Engineer: The surface this nanobody covers is a patch of helices, strands and loops, with a mix of charged and nonpolar side chains. It belongs to a polymerase nucleotidyl transferase domain-containing protein from unclassified Elusimicrobiota.

The target sequence is: MSKKINRKIKQYLKEINSLLPIKYAYVFGSYMNKHYDPLASDIDIAIFSNTINIKNRHDYTKMCIKSIFKYHLDIQPLLFNTRDLVATGNTFIEQEIKTRGHKIWG

The starting nanobody is: QVQLVESGGGLVQVGGSLRLSCVVSGSIASFDLIGWYRQAPGKRREMVADIFTDGDSYYAGSVKGRFTISRDNAKKTSYLQMNNVKPEDTGVYYCRLTDYGIYWGQGTQVTVSS

Analyst: Residues are numbered sequentially along each chain, not by an antibody scheme. All structures and binding outcomes here are predictions, with no measured affinities behind them. The starting nanobody has no reliable placement on the target, and each step modifies the best design so far.

Engineer: Do Asp32Leu in CDR1, Phe52Trp in CDR2 and Arg96Thr in CDR3 leave binding unchanged?

Analyst: No, predicted binding goes down. Two charges disappear and an aromatic ring grows, but neither version docks convincingly, so contacts cannot explain the drop.

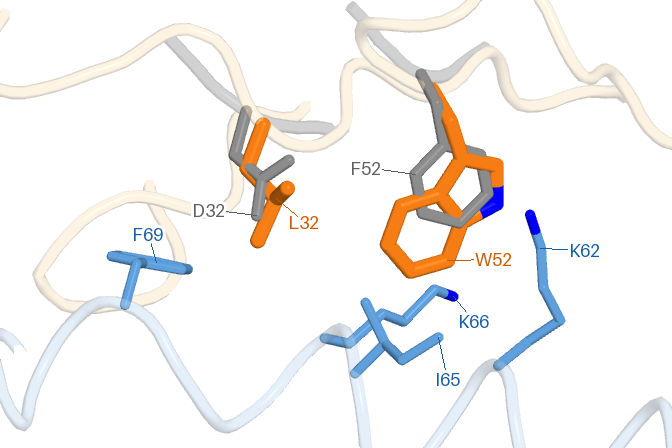
Phe52Trp and Asp32Leu near target Lys62, Ile65, Lys66 and Phe69, with the old binder overlaid on the new pose; old side chains are gray, new ones orange and target residues blue. In every panel, a dashed line is a polar contact in that particular model; the discussion ignores those that don't recur across predictions.

Engineer: Are Tyr58Glu in CDR2, with Arg96Tyr and Asp99Trp in CDR3, expected to enhance or reduce affinity?

Analyst: They are expected to reduce it. CDR2 gains an acid and CDR3 trades charges for rings, without the nanobody finding a definite position.

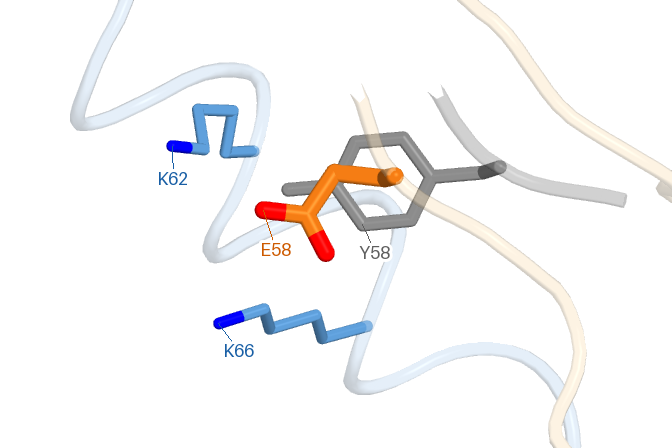
Tyr58Glu beside target Lys62 and Lys66.

Engineer: Where does a variant with Ser30Gly in CDR1, Asp56Ser and Arg96Gln land relative to the start?

Analyst: Below it in predicted binding. Glycine allows more flexibility and the other substitutions remove charges, but the placement is too uncertain to blame any one of them.

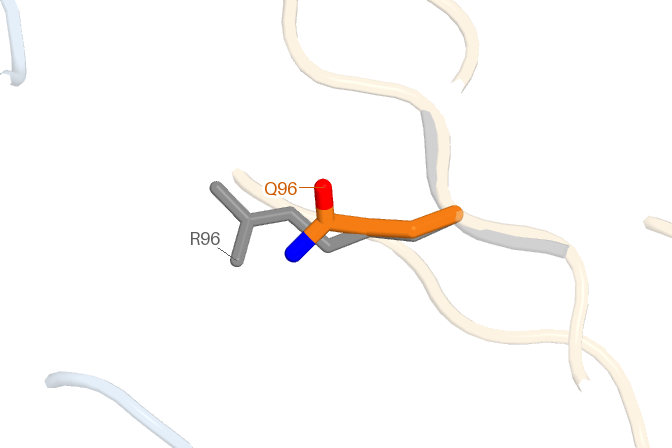
Arg96Gln, with the old binder overlaid on the new pose and no target residue near enough to draw.

Engineer: Explain what Asp32Glu does to binding.

Analyst: It leaves predicted binding about the same. The CDR1 acid becomes one carbon longer, and docking remains unresolved.

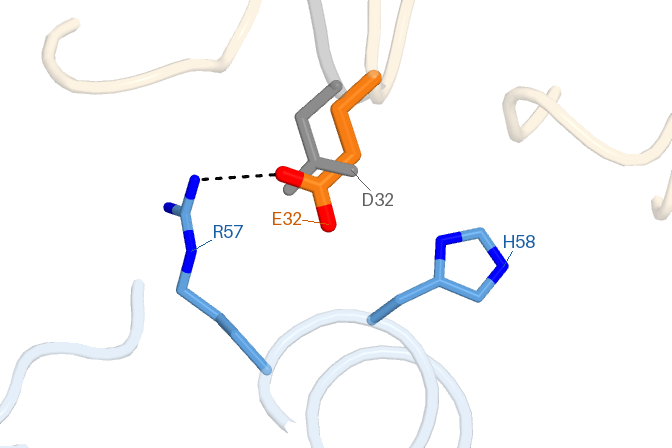
Asp32Glu near target Arg57 and His58.

Engineer: Does Asp56His in CDR2 leave binding unchanged?

Analyst: No, computed binding falls. A mostly neutral ring replaces a negative charge. The acid may be useful, though there are no dependable contacts to show why.

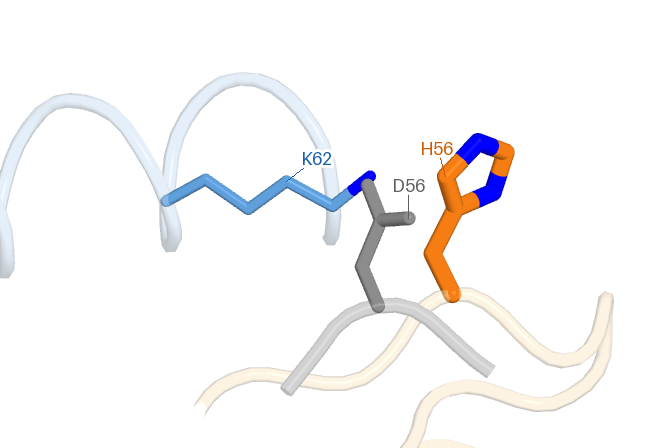
Asp56His beside target Lys62.

Engineer: Should Phe52Leu, Arg96His and Tyr100Arg raise or lower affinity?

Analyst: They are expected to lower it. CDR2 loses a ring, and CDR3's positive charge moves along the loop. With no settled complex, the cause is unclear, and the start remains the best design so far.

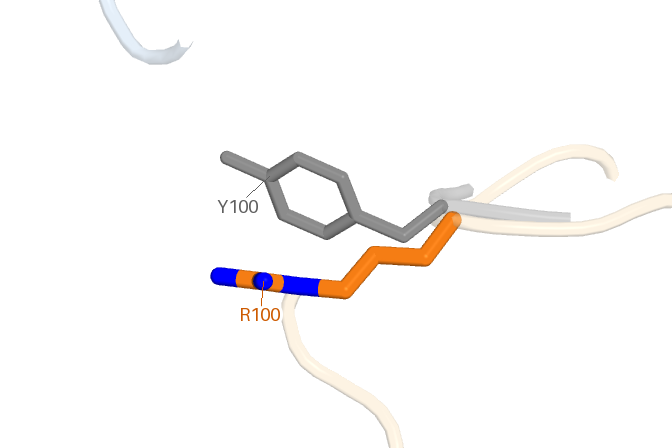
Tyr100Arg, with the old binder overlaid on the new pose and no target residue within drawing range.

Engineer: Where does Gly101Ala in CDR3 land against the start?

Analyst: Above it in predicted binding, and it is carried forward. The nanobody now takes up a well-defined position, with Ala101 resting against target Phe92. The added methyl offers that ring a nonpolar partner, and replacing glycine may also steady the loop.

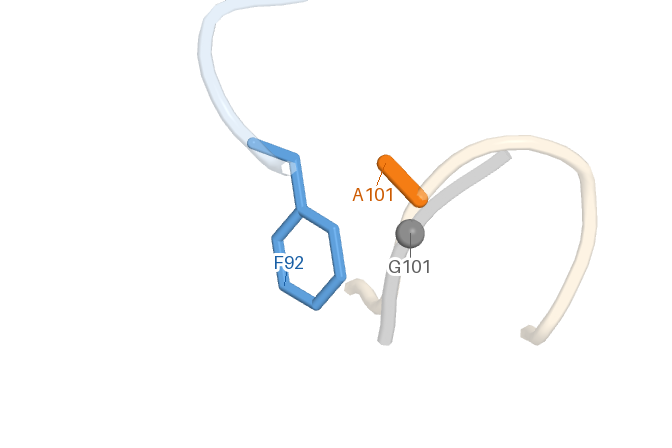
Gly101Ala next to target Phe92.

Engineer: Explain the effect of Leu33Ile, Tyr58Val and Tyr100Phe.

Analyst: They impair predicted binding, and the defined placement is lost. Beforehand, binder Leu33 grazes target Ile65, and binder Tyr58 lies against Lys62, Ile65 and Lys66. Binder Tyr100 touches target Arg57 and Phe80, with its backbone hydrogen bonded to Asn90. Valine may be too short to stand in for tyrosine, but the effects cannot be separated.

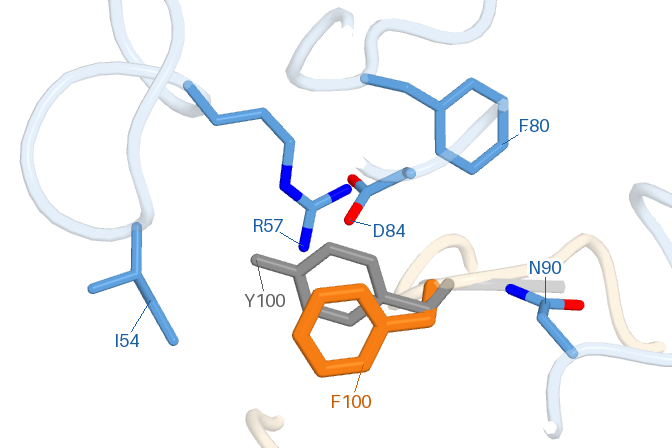
Tyr100Phe among target Ile54, Arg57, Phe80, Asp84 and Asn90.

Engineer: Does Phe52Tyr alone leave binding unchanged?

Analyst: No, predicted binding drops sharply. Binder Phe52 nestles against target His58, Thr61, Lys62 and Ile65, whereas the tyrosine variant has no trustworthy placement. That helical surface probably accommodates a plain ring better than one tipped with a polar hydroxyl.

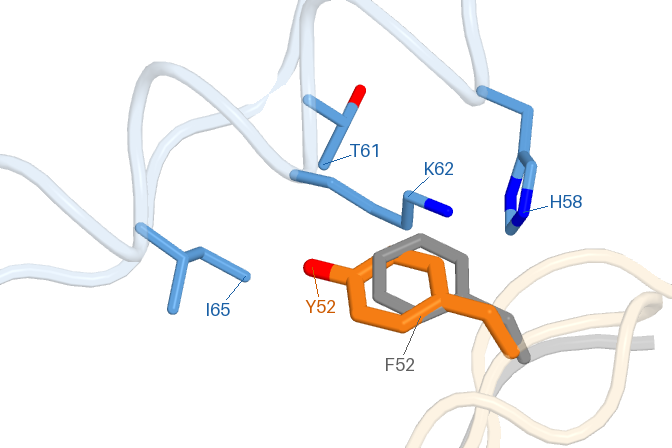
Phe52Tyr against target His58, Thr61, Lys62 and Ile65.

Engineer: Are Phe52Ala, Thr53Asp and Ala101Gly expected to enhance or reduce affinity?

Analyst: They are expected to reduce it greatly, and docking becomes uncertain. They remove both the ring on the target helix and the methyl on target Phe92, either of which could be costly. Binder Thr53 only brushes target His58 beforehand, and the acid's own effect is unknown.

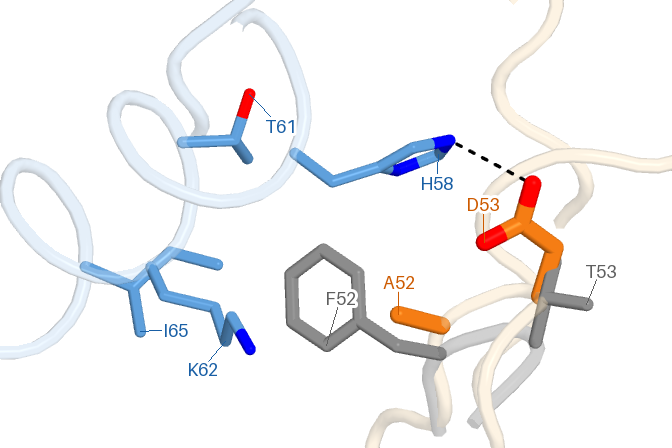
Phe52Ala and Thr53Asp near target His58, Thr61, Lys62 and Ile65.

Engineer: Where does Leu33Arg in CDR1 land relative to the best design so far?

Analyst: On par in predicted binding, so it is not kept. Where leucine grazes target Ile65, the longer arginine hydrogen bonds to target Gln76 and the backbone of Pro77. Binder Arg44, in the framework, also gains a bond to the backbone of target Ser30. The cost of stripping water from these polar groups may offset the new bonds.

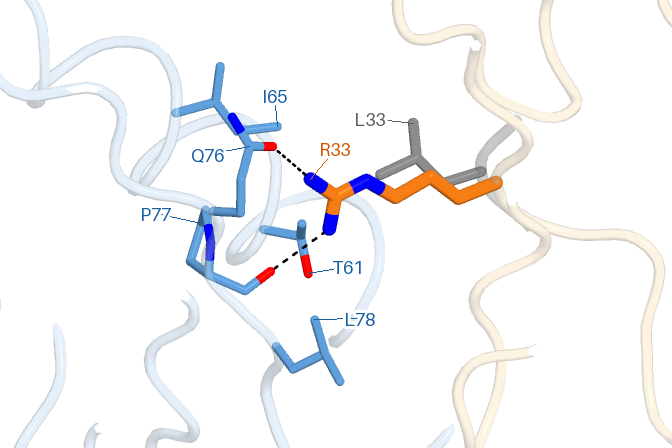
Leu33Arg with target Thr61, Ile65, Gln76, Pro77 and Leu78.

Engineer: Explain what Asp54Gln, Tyr58Trp and Ala101Tyr do to binding.

Analyst: They severely impair predicted binding and leave no clear docking position. Binder Asp54 touches target His58 and forms a salt bridge with Lys62, which neutral glutamine cannot do. The larger rings might also crowd target Ile65 or Phe92, but no single cause is isolated.

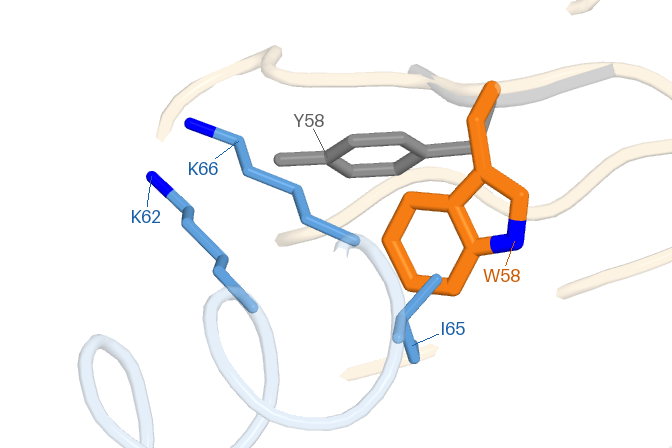
Tyr58Trp overlaid on the earlier design's pose, near target Lys62, Ile65 and Lys66.

Engineer: Do Tyr58Ile, Arg96Asp and Tyr100Ile leave binding unchanged?

Analyst: No, modelled binding falls steeply, and the placement is lost. Binder Arg96 forms a salt bridge with target Asp44, so an acid there could turn attraction into repulsion. The binder also gives up the rings that lie against target Ile65 and Phe80. Gly101Ala is still the only substitution retained.

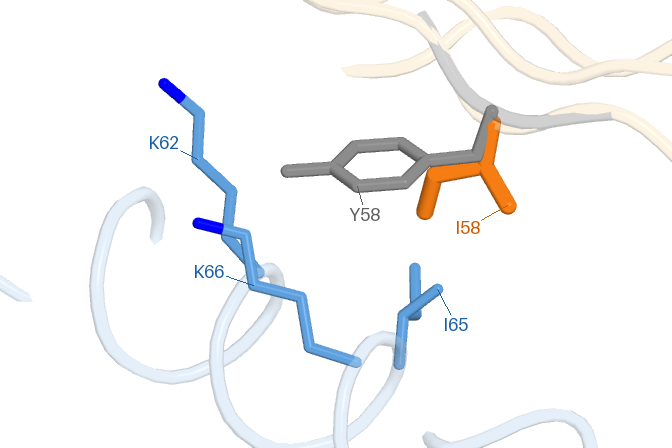
Tyr58Ile overlaid on the earlier design's pose, beside target Lys62, Ile65 and Lys66.

Engineer: Are Leu33Arg, Tyr58Arg and Tyr100Trp together expected to enhance or reduce affinity?

Analyst: They are expected to enhance it, and all three are carried forward. Binder Arg33 leans on target Ile65 and hydrogen bonds to the Pro77 backbone. Binder Arg58 keeps tyrosine's contact with Ile65, but not those with Lys62 and Lys66. Binder Trp100 still meets target Arg57 and Phe80, without the backbone bond to Asn90. Elsewhere, binder Asp54 gains a hydrogen bond to target His58, and binder Thr98 eases away from Leu78.

Tryptophan's broader face may suit the arginine and phenylalanine beside it. Still, Leu33Arg alone makes little predicted difference and the other two are not tested singly, so the gain belongs to the combination.

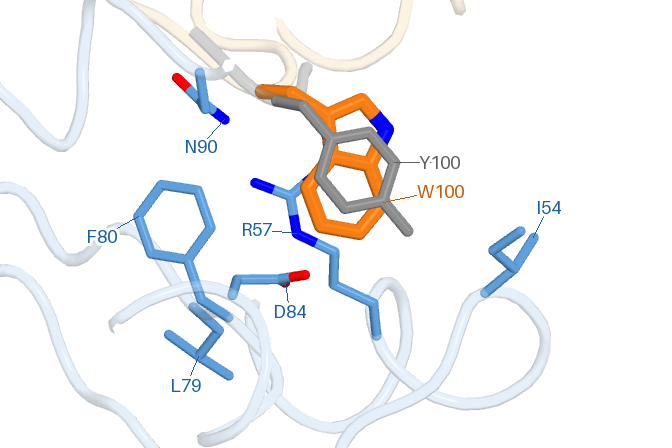
Tyr100Trp among target Ile54, Arg57, Leu79, Phe80, Asp84 and Asn90.

Engineer: Where does a variant with Phe52Tyr, Asp56Gly and Ile102Val land against that design?

Analyst: Below it in predicted binding. This time Tyr52 stays on target Lys62 and Ile65, but loses phenylalanine's contacts with His58 and Thr61. Glycine gives up binder Asp56's salt bridge with target Lys62. In CDR3, the shorter Val102 touches target Phe28 and Phe92 but no longer reaches Leu78. Each loss could contribute.

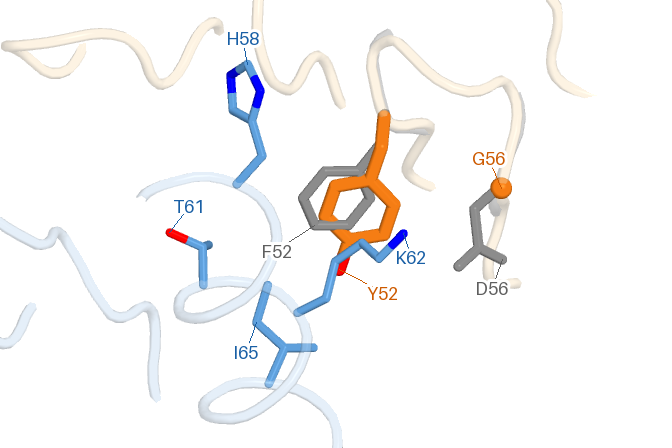
Phe52Tyr and Asp56Gly near target His58, Thr61, Lys62 and Ile65.

Engineer: Explain what Arg96Trp does on its own.

Analyst: It greatly impairs predicted binding. Binder Arg96 forms salt bridges with target Asp42 and Asp44 and rests against Gln76, while the tryptophan makes no lasting contact. Charge pairing is apparently lost with nothing in return.

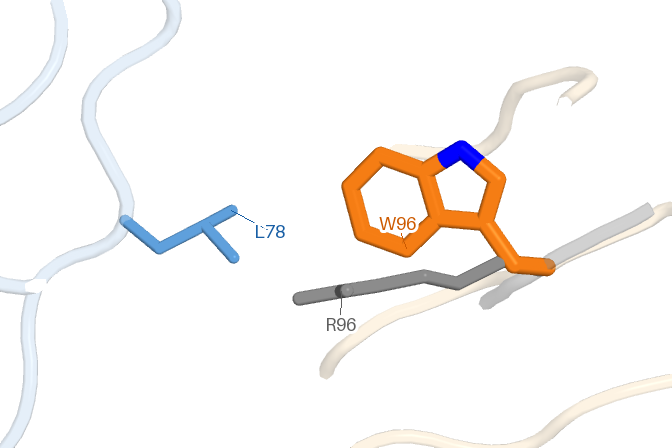
Arg96Trp near target Leu78, with the old binder overlaid on the new pose.

Engineer: Does Arg96Trp combined with Thr98Ser and Asp99Trp leave binding unchanged?

Analyst: No, predicted binding goes up, and all three are kept. The salt bridges are again lost, but Trp96 now rests on target Gln76. Binder Ser98 brushes target Pro77 as well as the Leu78 that threonine grazes. Binder Trp99 keeps aspartate's backbone hydrogen bond to target Arg57 and also packs against that residue. In CDR1, Asp32 now touches and hydrogen bonds to target His58, while Arg33 switches its bond from the Pro77 backbone to Gln76.

Since Trp96 alone is unfavorable, one or both companions must compensate, perhaps by reseating the loop. Context seems to matter for Trp99 too, as it also appears in an early combination predicted to bind worse.

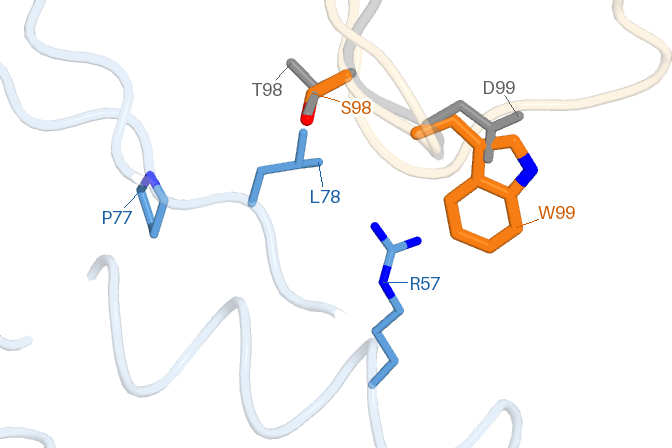
Asp99Trp and Thr98Ser beside target Arg57, Pro77 and Leu78.

Engineer: Is Ile102Pro expected to enhance or reduce affinity?

Analyst: It is expected to reduce it greatly. Binder Ile102 sits against target Phe28, Asp44 and Phe92, and the proline variant no longer docks reliably. Proline has less reach and constrains the backbone, so it probably disturbs both the packing and the loop's shape.

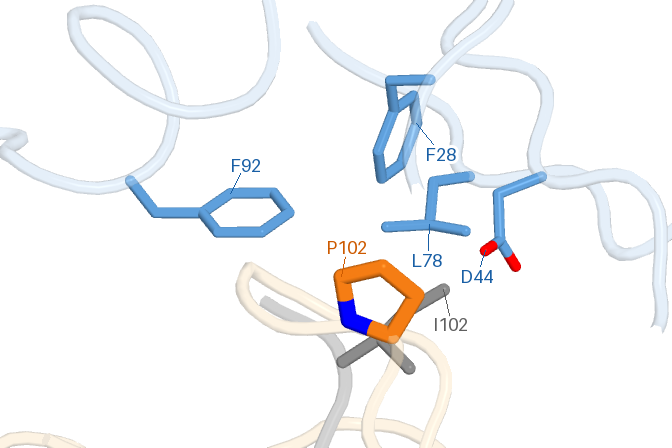
Ile102Pro among target Phe28, Asp44, Leu78 and Phe92.

Engineer: Which design is best overall?

Analyst: The one carrying Leu33Arg, Tyr58Arg, Arg96Trp, Thr98Ser, Asp99Trp, Tyr100Trp and Gly101Ala. It is predicted to bind far better than the start, with a confidently modelled interface.

Its sequence is: QVQLVESGGGLVQVGGSLRLSCVVSGSIASFDRIGWYRQAPGKRREMVADIFTDGDSRYAGSVKGRFTISRDNAKKTSYLQMNNVKPEDTGVYYCWLSWWAIYWGQGTQVTVSS

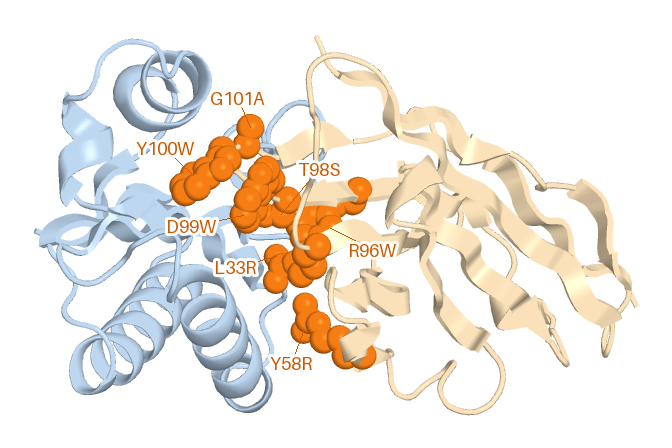
The final complex, with the target pale blue, the binder pale orange and side chains that differ from the start as orange spheres.

Engineer: What does this target want from a binder?

Analyst: The predictions favor nonpolar side chains at target Phe92: a small alanine at binder position 101 and isoleucine at 102, which also reaches Phe28. On the helix from target His58 to Ile65, they favor binder Phe52, with the acids Asp54 and Asp56 pairing with Lys62 and Asp32 bonding to His58.

Within combinations, they favor binder Trp99 and Trp100 against target Arg57, with Trp100 also on Phe80, and binder Arg33 and Arg58 on Ile65. Position 96 suits arginine facing the target's acids, or tryptophan on Gln76 when accompanied by Ser98 and Trp99. The framework contributes untested contacts too: binder Tyr37 hydrogen bonds to target Asp74 and Gln76, and binder Arg45 pairs with Asp42.

The predictions argue against tyrosine at binder position 52, glycine at 101, proline at 102, removing the CDR2 acids, and exchanging Arg96 for tryptophan without accompanying changes in the loop.